# A nanobody against a mussel CUB domain, mutation by mutation

The starting design was a nanobody that lay against the β-strands of a CUB domain-containing protein from Mytilus galloprovincialis, using its framework as well as all three CDRs. Every structure and binding outcome here came from calculation, and none was measured.

Target: MSPNYPSNYYDNAVISWSHRTDEGRRFVILAIVIDLEETFDWLKVYHRPDKITELASWTGTLYSENVYSRDNYVYIEFTSDGSRTSMGFQIVVFPE

Starting nanobody: EVQLVESGGGLVQAGGSLRLSCVASGITFGNNLLAWYRQPPGNERDWVATIYRSYTFYADSVKGRFTVSRDNAKNTLYLQMNSLEPEDTATYYCWDQKNKIWGQGTLVTVSS

A model of the two together, with the target as the first chain:
Amino acid sequence: MSPNYPSNYYDNAVISWSHRTDEGRRFVILAIVIDLEETFDWLKVYHRPDKITELASWTGTLYSENVYSRDNYVYIEFTSDGSRTSMGFQIVVFPE
Amino acid sequence: EVQLVESGGGLVQAGGSLRLSCVASGITFGNNLLAWYRQPPGNERDWVATIYRSYTFYADSVKGRFTVSRDNAKNTLYLQMNSLEPEDTATYYCWDQKNKIWGQGTLVTVSS
Repeated sequence: MSPNYPSNYYDNAVISWSHRTDEGRRFVILAIVIDLEETFDWLKVYHRPDKITELASWTGTLYSENVYSRDNYVYIEFTSDGSRTSMGFQIVVFPE
Repeated sequence: EVQLVESGGGLVQAGGSLRLSCVASGITFGNNLLAWYRQPPGNERDWVATIYRSYTFYADSVKGRFTVSRDNAKNTLYLQMNSLEPEDTATYYCWDQKNKIWGQGTLVTVSS
């Protein structure tokens, strides 16, 4: 299941999700919009939920980006502190 | 030399249409993630639209009015802009994510 456009987020959010596809395939994670409070709000992409291998770490305002998973699984986490809200983020995840 | 060159901007009345082009040289667009941004006078650069392979994504303010597309045979990214409003006035830039490069921009002015 791919994430869709988030609405405006509330401060102090922790949201995570994971995706799995067929063996031998990988995911592309497209960061369409990243507009987060720099250094306080983060969107992070990990190989596994243990967060040992970080594939991407996005904060602040970034232009459209992508990252690839290592294999057929990916774990994504958004964290927000309690300071300000920003526009948020918009990502799309799909298998290749 | 690697470059992106936008064209097609100009002065247009509200309700009108323009088609912007962004031609790449020195690189091949292929299936790259490409995007259009715009910078209104005195403001920051805002996201307009993104294309990756056959997938397209649009800012809410332009959905239903703007269409992004690419023609890989011509190594060109397009933005068809219909039903233009004065708030669409900006310099429009193309972005190639793989090569991390911008074009020089093309000015669109929409008069009321």

Numbering runs sequentially along each chain, with no antibody scheme. In CDR2, the binder's Y52, Y55 and F57 covered a hydrophobic patch formed by the target's V28, L30, I32, V92 and F94, while binder R53 paired with target E96. Nearby, binder Y37, W95 and W102 gathered around target Y63, and binder L33, Q97 and K100 met the target's polar stretch from S64 to N66. Each variant was compared with its parent, the best design up to that point.

## CDR1 and CDR2 along the strands

The triple mutation L33N/Y52N/F57M was predicted to strengthen binding. L33 had simply rested against target S64 and E65, whereas N33 hydrogen-bonded to the S64 backbone and to N66, a sensible pairing of an amide with a polar surface. N52 gave up the tyrosine's packing and its hydrogen bonds to target Y68 and E96. M57 lay on target L30 and F94, where the phenylalanine had touched L30, I32 and V92.

The binder also shifted, losing the R53 salt bridge and gaining hydrogen bonds from S54 to target Y68 and from Y37 to the target's I32 backbone. With so much moving, no single mutation could take the credit. This variant became the parent.

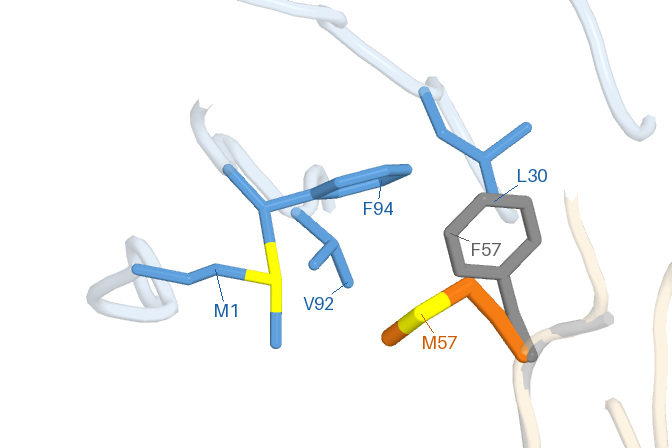
F57M near target L30, V92 and F94, with the old binder laid onto the new pose; the old side chain is gray, the new one orange and target residues blue. The close-ups each come from a single predicted structure, whose polar contacts are dashed; the description keeps to bonds found in a majority of the models.

F29L, in CDR1, was also favored by the calculation and was carried forward. Neither side chain made steady contact with the target, so direct contacts did not explain the gain. Binder Y55 picked up a hydrogen bond to target N66, which may reflect an indirect effect on the loops.

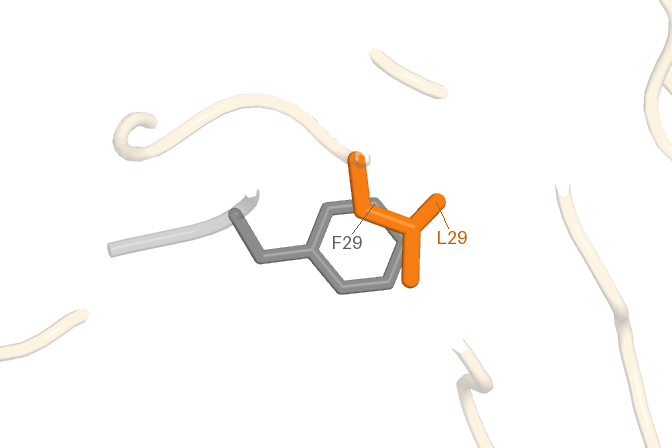
F29L, with no target residue close enough to be drawn.

S54N left predicted binding about the same. Asparagine reproduced serine's hydrogen bond to target Y68, suggesting that either small polar residue could serve in this part of CDR2. The parent kept serine.

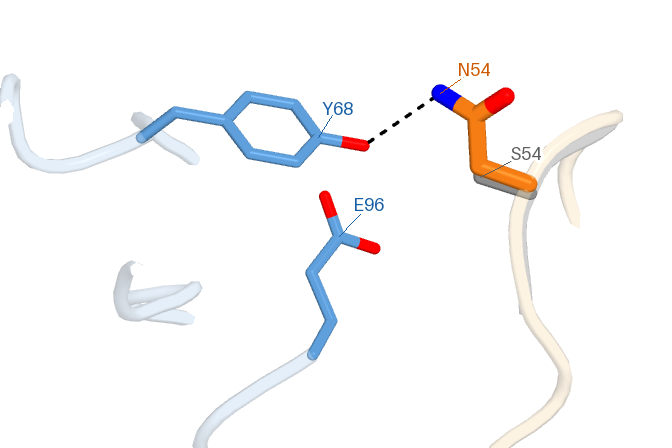
S54N beside target Y68 and E96.

With Y55S, predicted binding was far weaker. The tyrosine had packed against target V28 and F94 and hydrogen-bonded to N66, but serine only grazed E96. Hydrogen bonds from binder T50 to target S64 and from binder S54 to target Y68 disappeared too. The ring probably both covered the hydrophobic patch and steadied CDR2.

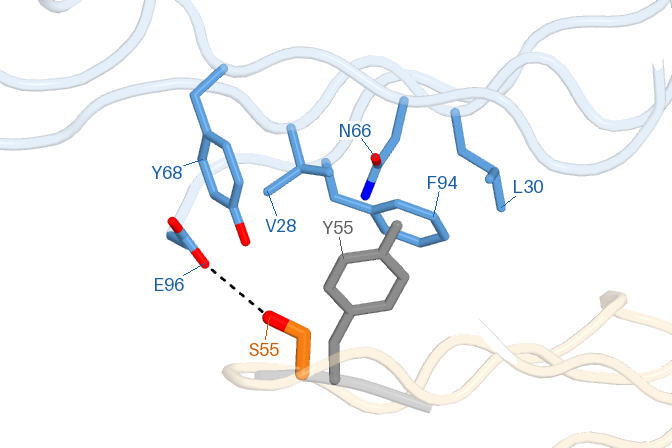
Y55S with target V28, L30, N66, Y68, F94 and E96.

## Around the target's Y63 to N66 strand

N33Y made the nanobody much less likely to bind, by the model. No reliable pose emerged, so the tyrosine's contacts could not be read. The parent's asparagine had fitted against target S64 and N66 with two hydrogen bonds, an arrangement that a large ring presumably could not reproduce.

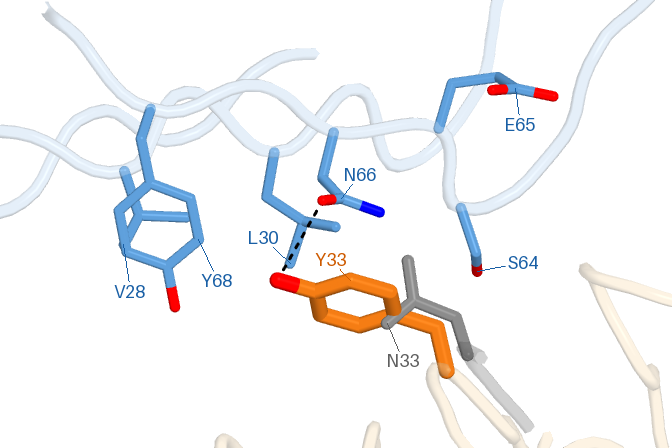
N33Y near target S64, E65 and N66.

A35Q/Q97K/K100I was strongly disfavored by the calculation and likewise gave no dependable pose. In the parent, A35 had only brushed target S64, while Q97 hydrogen-bonded to target E65 and K100 formed a salt bridge with it. The variant replaced both partners of that glutamate and added bulk at position 35. Any of these could have been responsible.

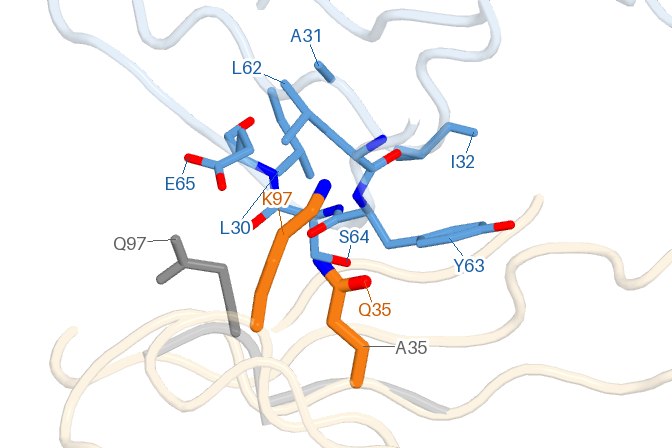
Q97K and A35Q near target Y63, S64 and E65, with the variant laid onto the parent's pose.

## The hydrophobic patch and target Y63

Y55F produced no appreciable change in predicted binding. Phenylalanine could not hydrogen-bond to target N66, but it packed against that residue and against V28, L30 and F94. Set beside the serine result, this suggested that the ring mattered more than the hydroxyl. Tyrosine stayed in the parent.

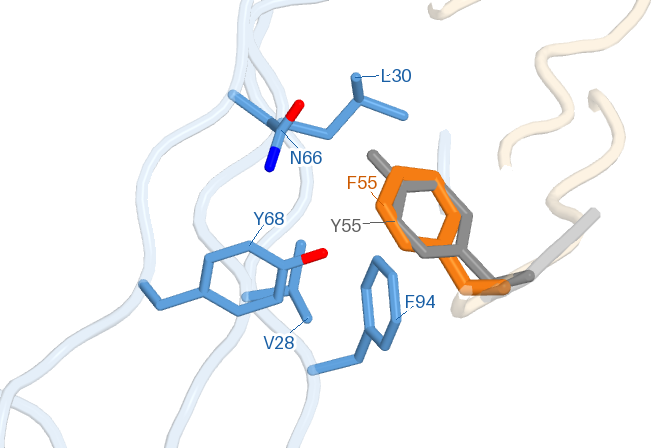
Y55F among target V28, L30, N66 and F94.

W95S, in CDR3, was predicted to weaken binding greatly. The tryptophan had packed on target Y63 and hydrogen-bonded to its backbone, and without it the model could not place the binder with confidence. Serine is much too small to replace an indole, so the likely cost was a hole in the aromatic cluster around Y63.

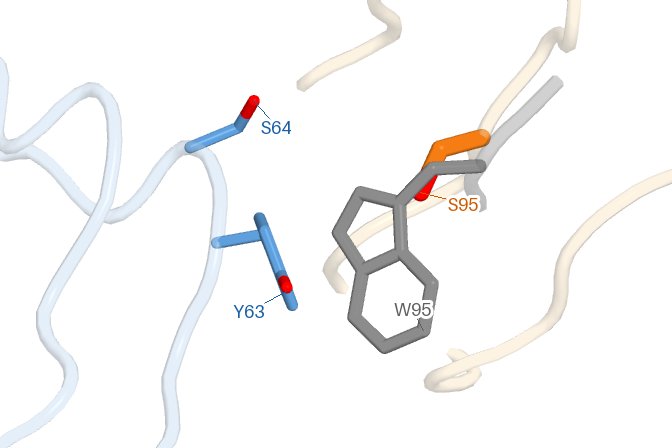
W95S next to target Y63 and S64.

Restoring the original phenylalanine with M57F gave weaker predicted binding. The ring kept methionine's contacts with target L30 and F94 and reached V28 as well. However, binder Y55 lost its own packing on V28 and its hydrogen bond to N66, and binder S54 let go of target Y68. Flexible methionine seemed to share the patch with Y55 more easily than a second ring did.

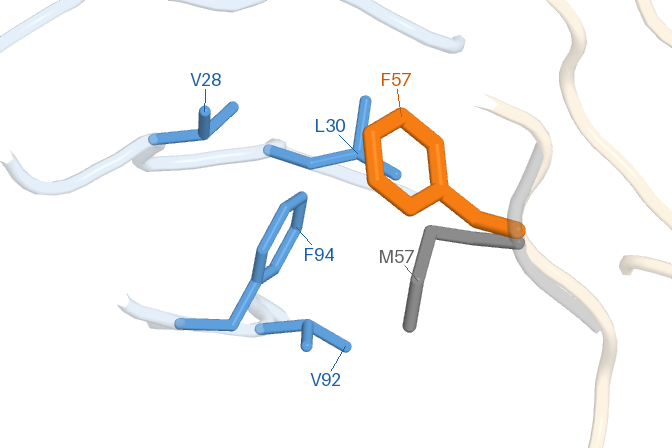
M57F against target V28, L30 and F94.

S54L was disfavored by the calculation. Leucine packed against target Y68 where serine had hydrogen-bonded to it. Since asparagine had been tolerated, this spot at the patch's rim appeared to suit a polar side chain better than a greasy one.

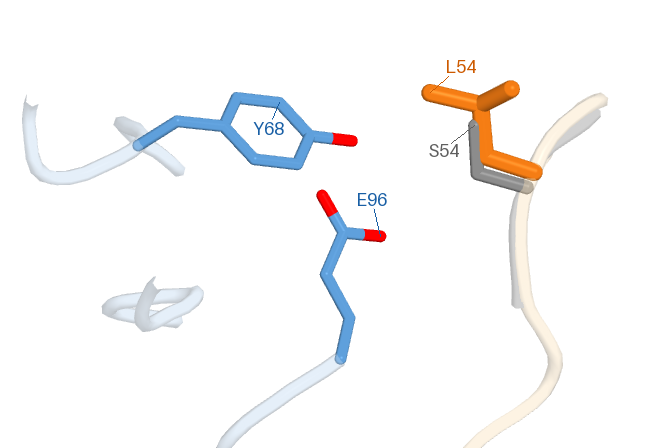
S54L beside target Y68 and E96.

## Where the patch meets target N66

For N33F, predicted binding was much weaker. The hydrogen bonds to target S64 and N66 were gone, and the ring packed on V28, L30, N66 and F94 in a shifted pose. New hydrogen bonds formed near the target's C-terminus, but binder Y55 left V28, and binder T50 and S54 lost their bonds to target S64 and Y68. The phenylalanine apparently competed for the surface that Y55 had occupied.

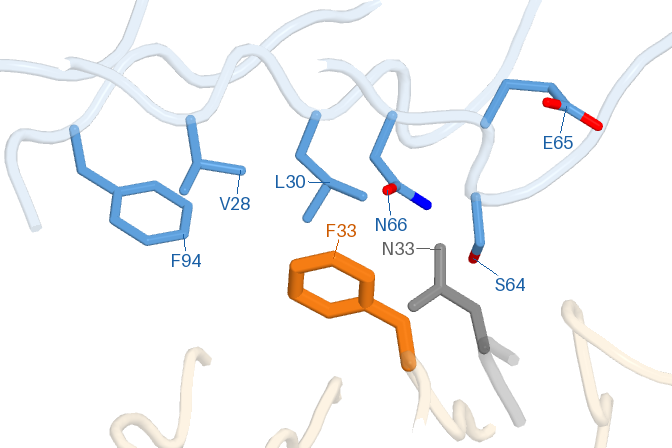
N33F with target V28, L30, S64, N66 and F94.

Y55R left the design far less likely to bind, by the model, with no trustworthy pose to inspect. Arginine is long, but its flexible chain and charged tip were probably a poor substitute for a ring on target V28 and F94.

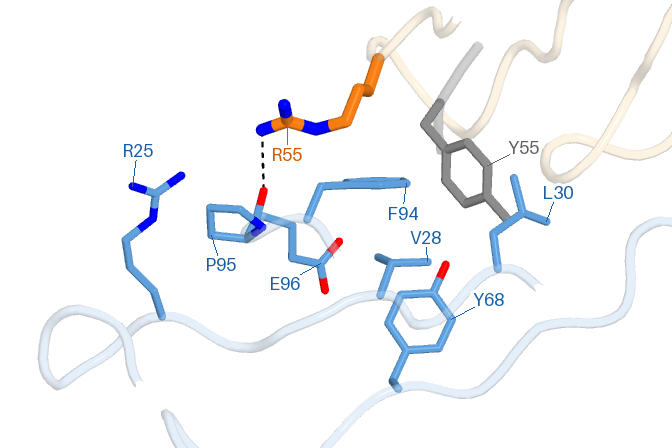
Y55R near target R25, V28, F94 and E96.

The opposite charge, Y55D, was also predicted to weaken binding sharply. Aspartate abandoned the hydrophobic packing and sat close to target E96, where like charges would repel. Binder N33, Y37 and S54 lost hydrogen bonds to target N66, S64 and Y68, respectively, although N33 gained one to S64. Because neutral serine had also fared badly, repulsion was probably only part of the problem.

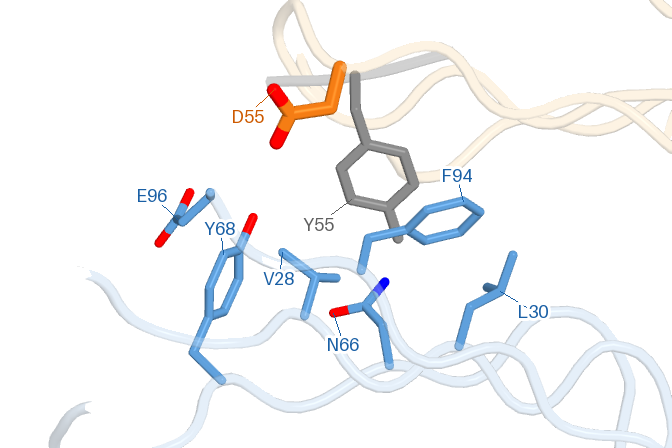
Y55D with target V28, N66, F94 and E96.

N52R/S54R/Y55M was heavily disfavored by the calculation, and its pose was too uncertain to interpret. It put two long cations in place of small CDR2 residues, which had lightly touched target N66 and hydrogen-bonded to Y68, and it removed the ring at 55. That last change fitted the earlier pattern, but the three effects could not be separated.

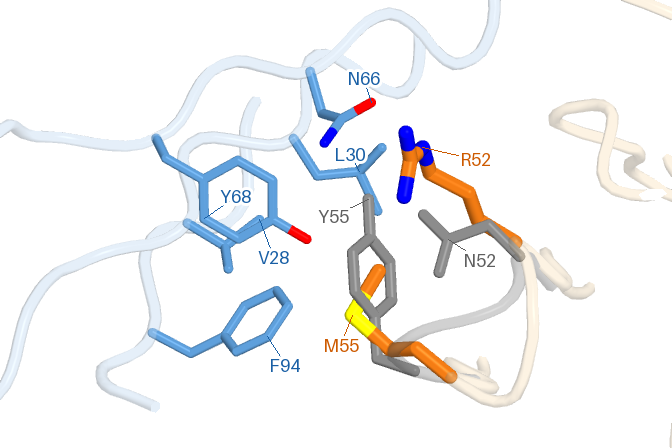
Y55M and N52R near target V28, N66, Y68 and F94, with the variant laid onto the parent's pose.

## Facing target S64

A35R gave far weaker predicted binding and no convincing pose. Alanine's slight contact with target S64 might have looked like room to grow, but the position lies among binder N33, Y37 and T50, all of which engaged that serine. Arginine probably crowded them.

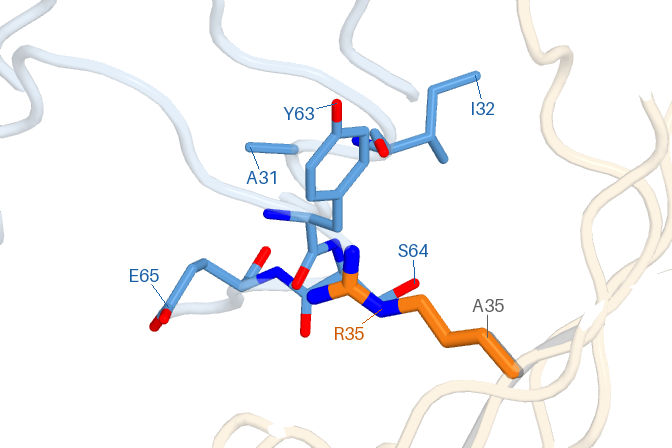
A35R near target I32, Y63, S64 and E65, with the variant laid onto the parent's pose.

A35I was much less likely to bind as well, by the model, which again failed to settle on a pose. Isoleucine is uncharged, so the simplest reading of both mutations was that little more than a methyl group fitted here.

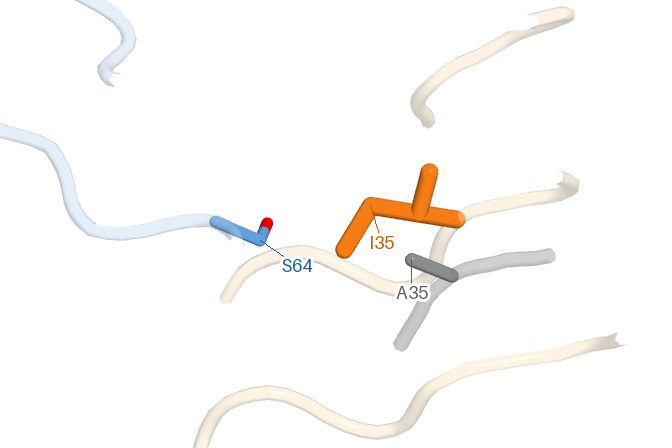
A35I opposite target S64.

## Between target S64 and E96

N33D/N52H/Y55T was predicted to weaken binding substantially. D33 kept the hydrogen bond to target N66 but not the one to the S64 backbone. H52, replacing a residue that had hardly touched the target, packed on F94 and hydrogen-bonded to E96, while T55 made no lasting contact. The pose shifted and binder R53 regained its salt bridge, but binder T50, S54 and Q97 all lost hydrogen bonds. The new contacts evidently did not compensate, though no one mutation could be blamed.

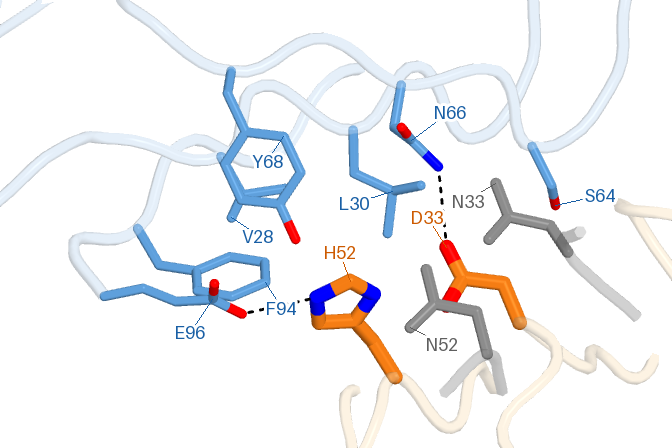
N33D and N52H with target S64, N66, F94 and E96.

Y55W was predicted to strengthen binding and became the new parent. Where tyrosine had packed on target V28 and F94 and hydrogen-bonded to N66, tryptophan covered V28, L30, N66 and F94 and hydrogen-bonded to Y68. Binder S54 lost its own bond to Y68, while binder W47 and T50 gained packing on target V92 and S64. Phenylalanine had touched the same four residues without benefit, so the gain plausibly came from the indole's broader face, its hydrogen bond, or both.

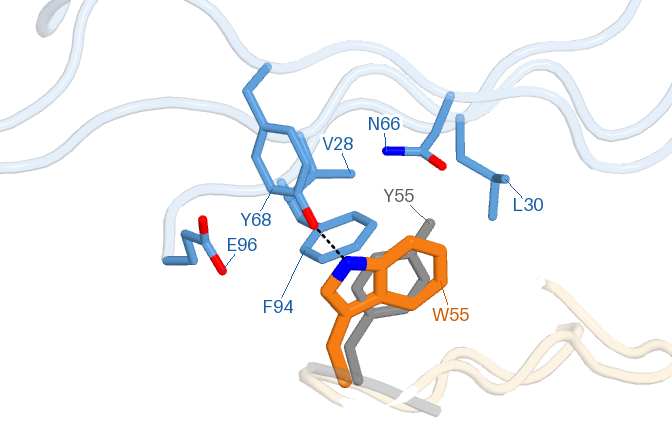
Y55W among target V28, L30, N66, Y68 and F94.

Against that parent, N33P was disfavored by the calculation. Proline has no hydrogen-bonding side chain, so it lost both links to target S64 and N66 and only skimmed N66. Binder N52 and S54 formed new hydrogen bonds to target N66, Y68 and E96, apparently without making up the difference. Asparagine was retained.

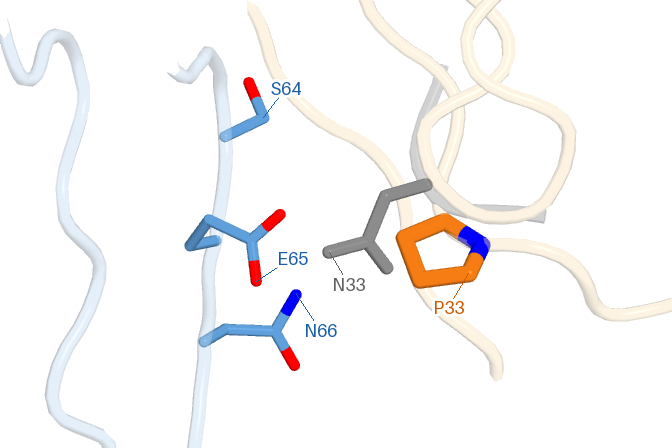
N33P near target S64, E65 and N66.

## What this target wants from a binder

The best design carried F29L/L33N/Y52N/Y55W/F57M. Its predicted binding was far stronger than that of the starting nanobody, and its interface was modelled with confidence.

Final nanobody: EVQLVESGGGLVQAGGSLRLSCVASGITLGNNNLAWYRQPPGNERDWVATINRSWTMYADSVKGRFTVSRDNAKNTLYLQMNSLEPEDTATYYCWDQKNKIWGQGTLVTVSS

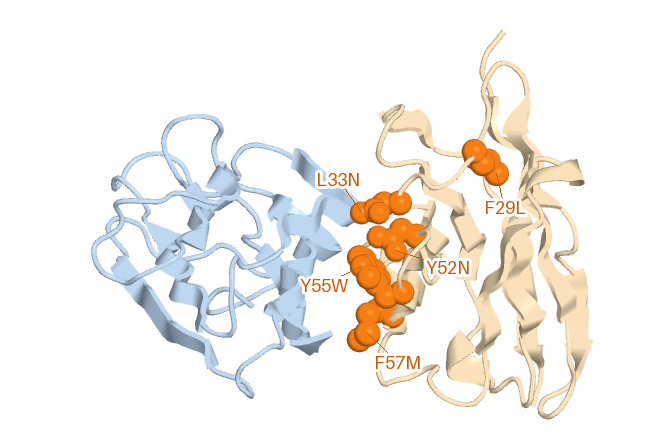
The final complex, with the target pale blue, the binder pale orange and side chains that differ from the start as orange spheres.

On the target's V28, L30 and F94 patch, the predictions favored an aromatic residue at binder position 55, tryptophan above all, with methionine beside it at 57. Along the polar strand, they favored asparagine at 33 to bridge the target's S64 backbone and N66, and tryptophan at 95 against target Y63. Serine or asparagine suited position 54. Leucine was preferred to phenylalanine at 29, for reasons the contacts left unclear.

The final model also relied on binder Y37 and W102 around target Y63, W47 on target I32 and V92, T50 on target L30 and S64, and Q97 and K100 on target E65. None of these was mutated alone, so their individual importance remained untested.

The calculations argued against small or charged residues at 55, rings or proline at 33, bulk at 35, leucine at 54, phenylalanine at 57 and serine at 95. They favored covering the hydrophobic patch while preserving the hydrogen bonds along the neighboring strand, and new contacts gained at the expense of that arrangement tended to weaken predicted binding.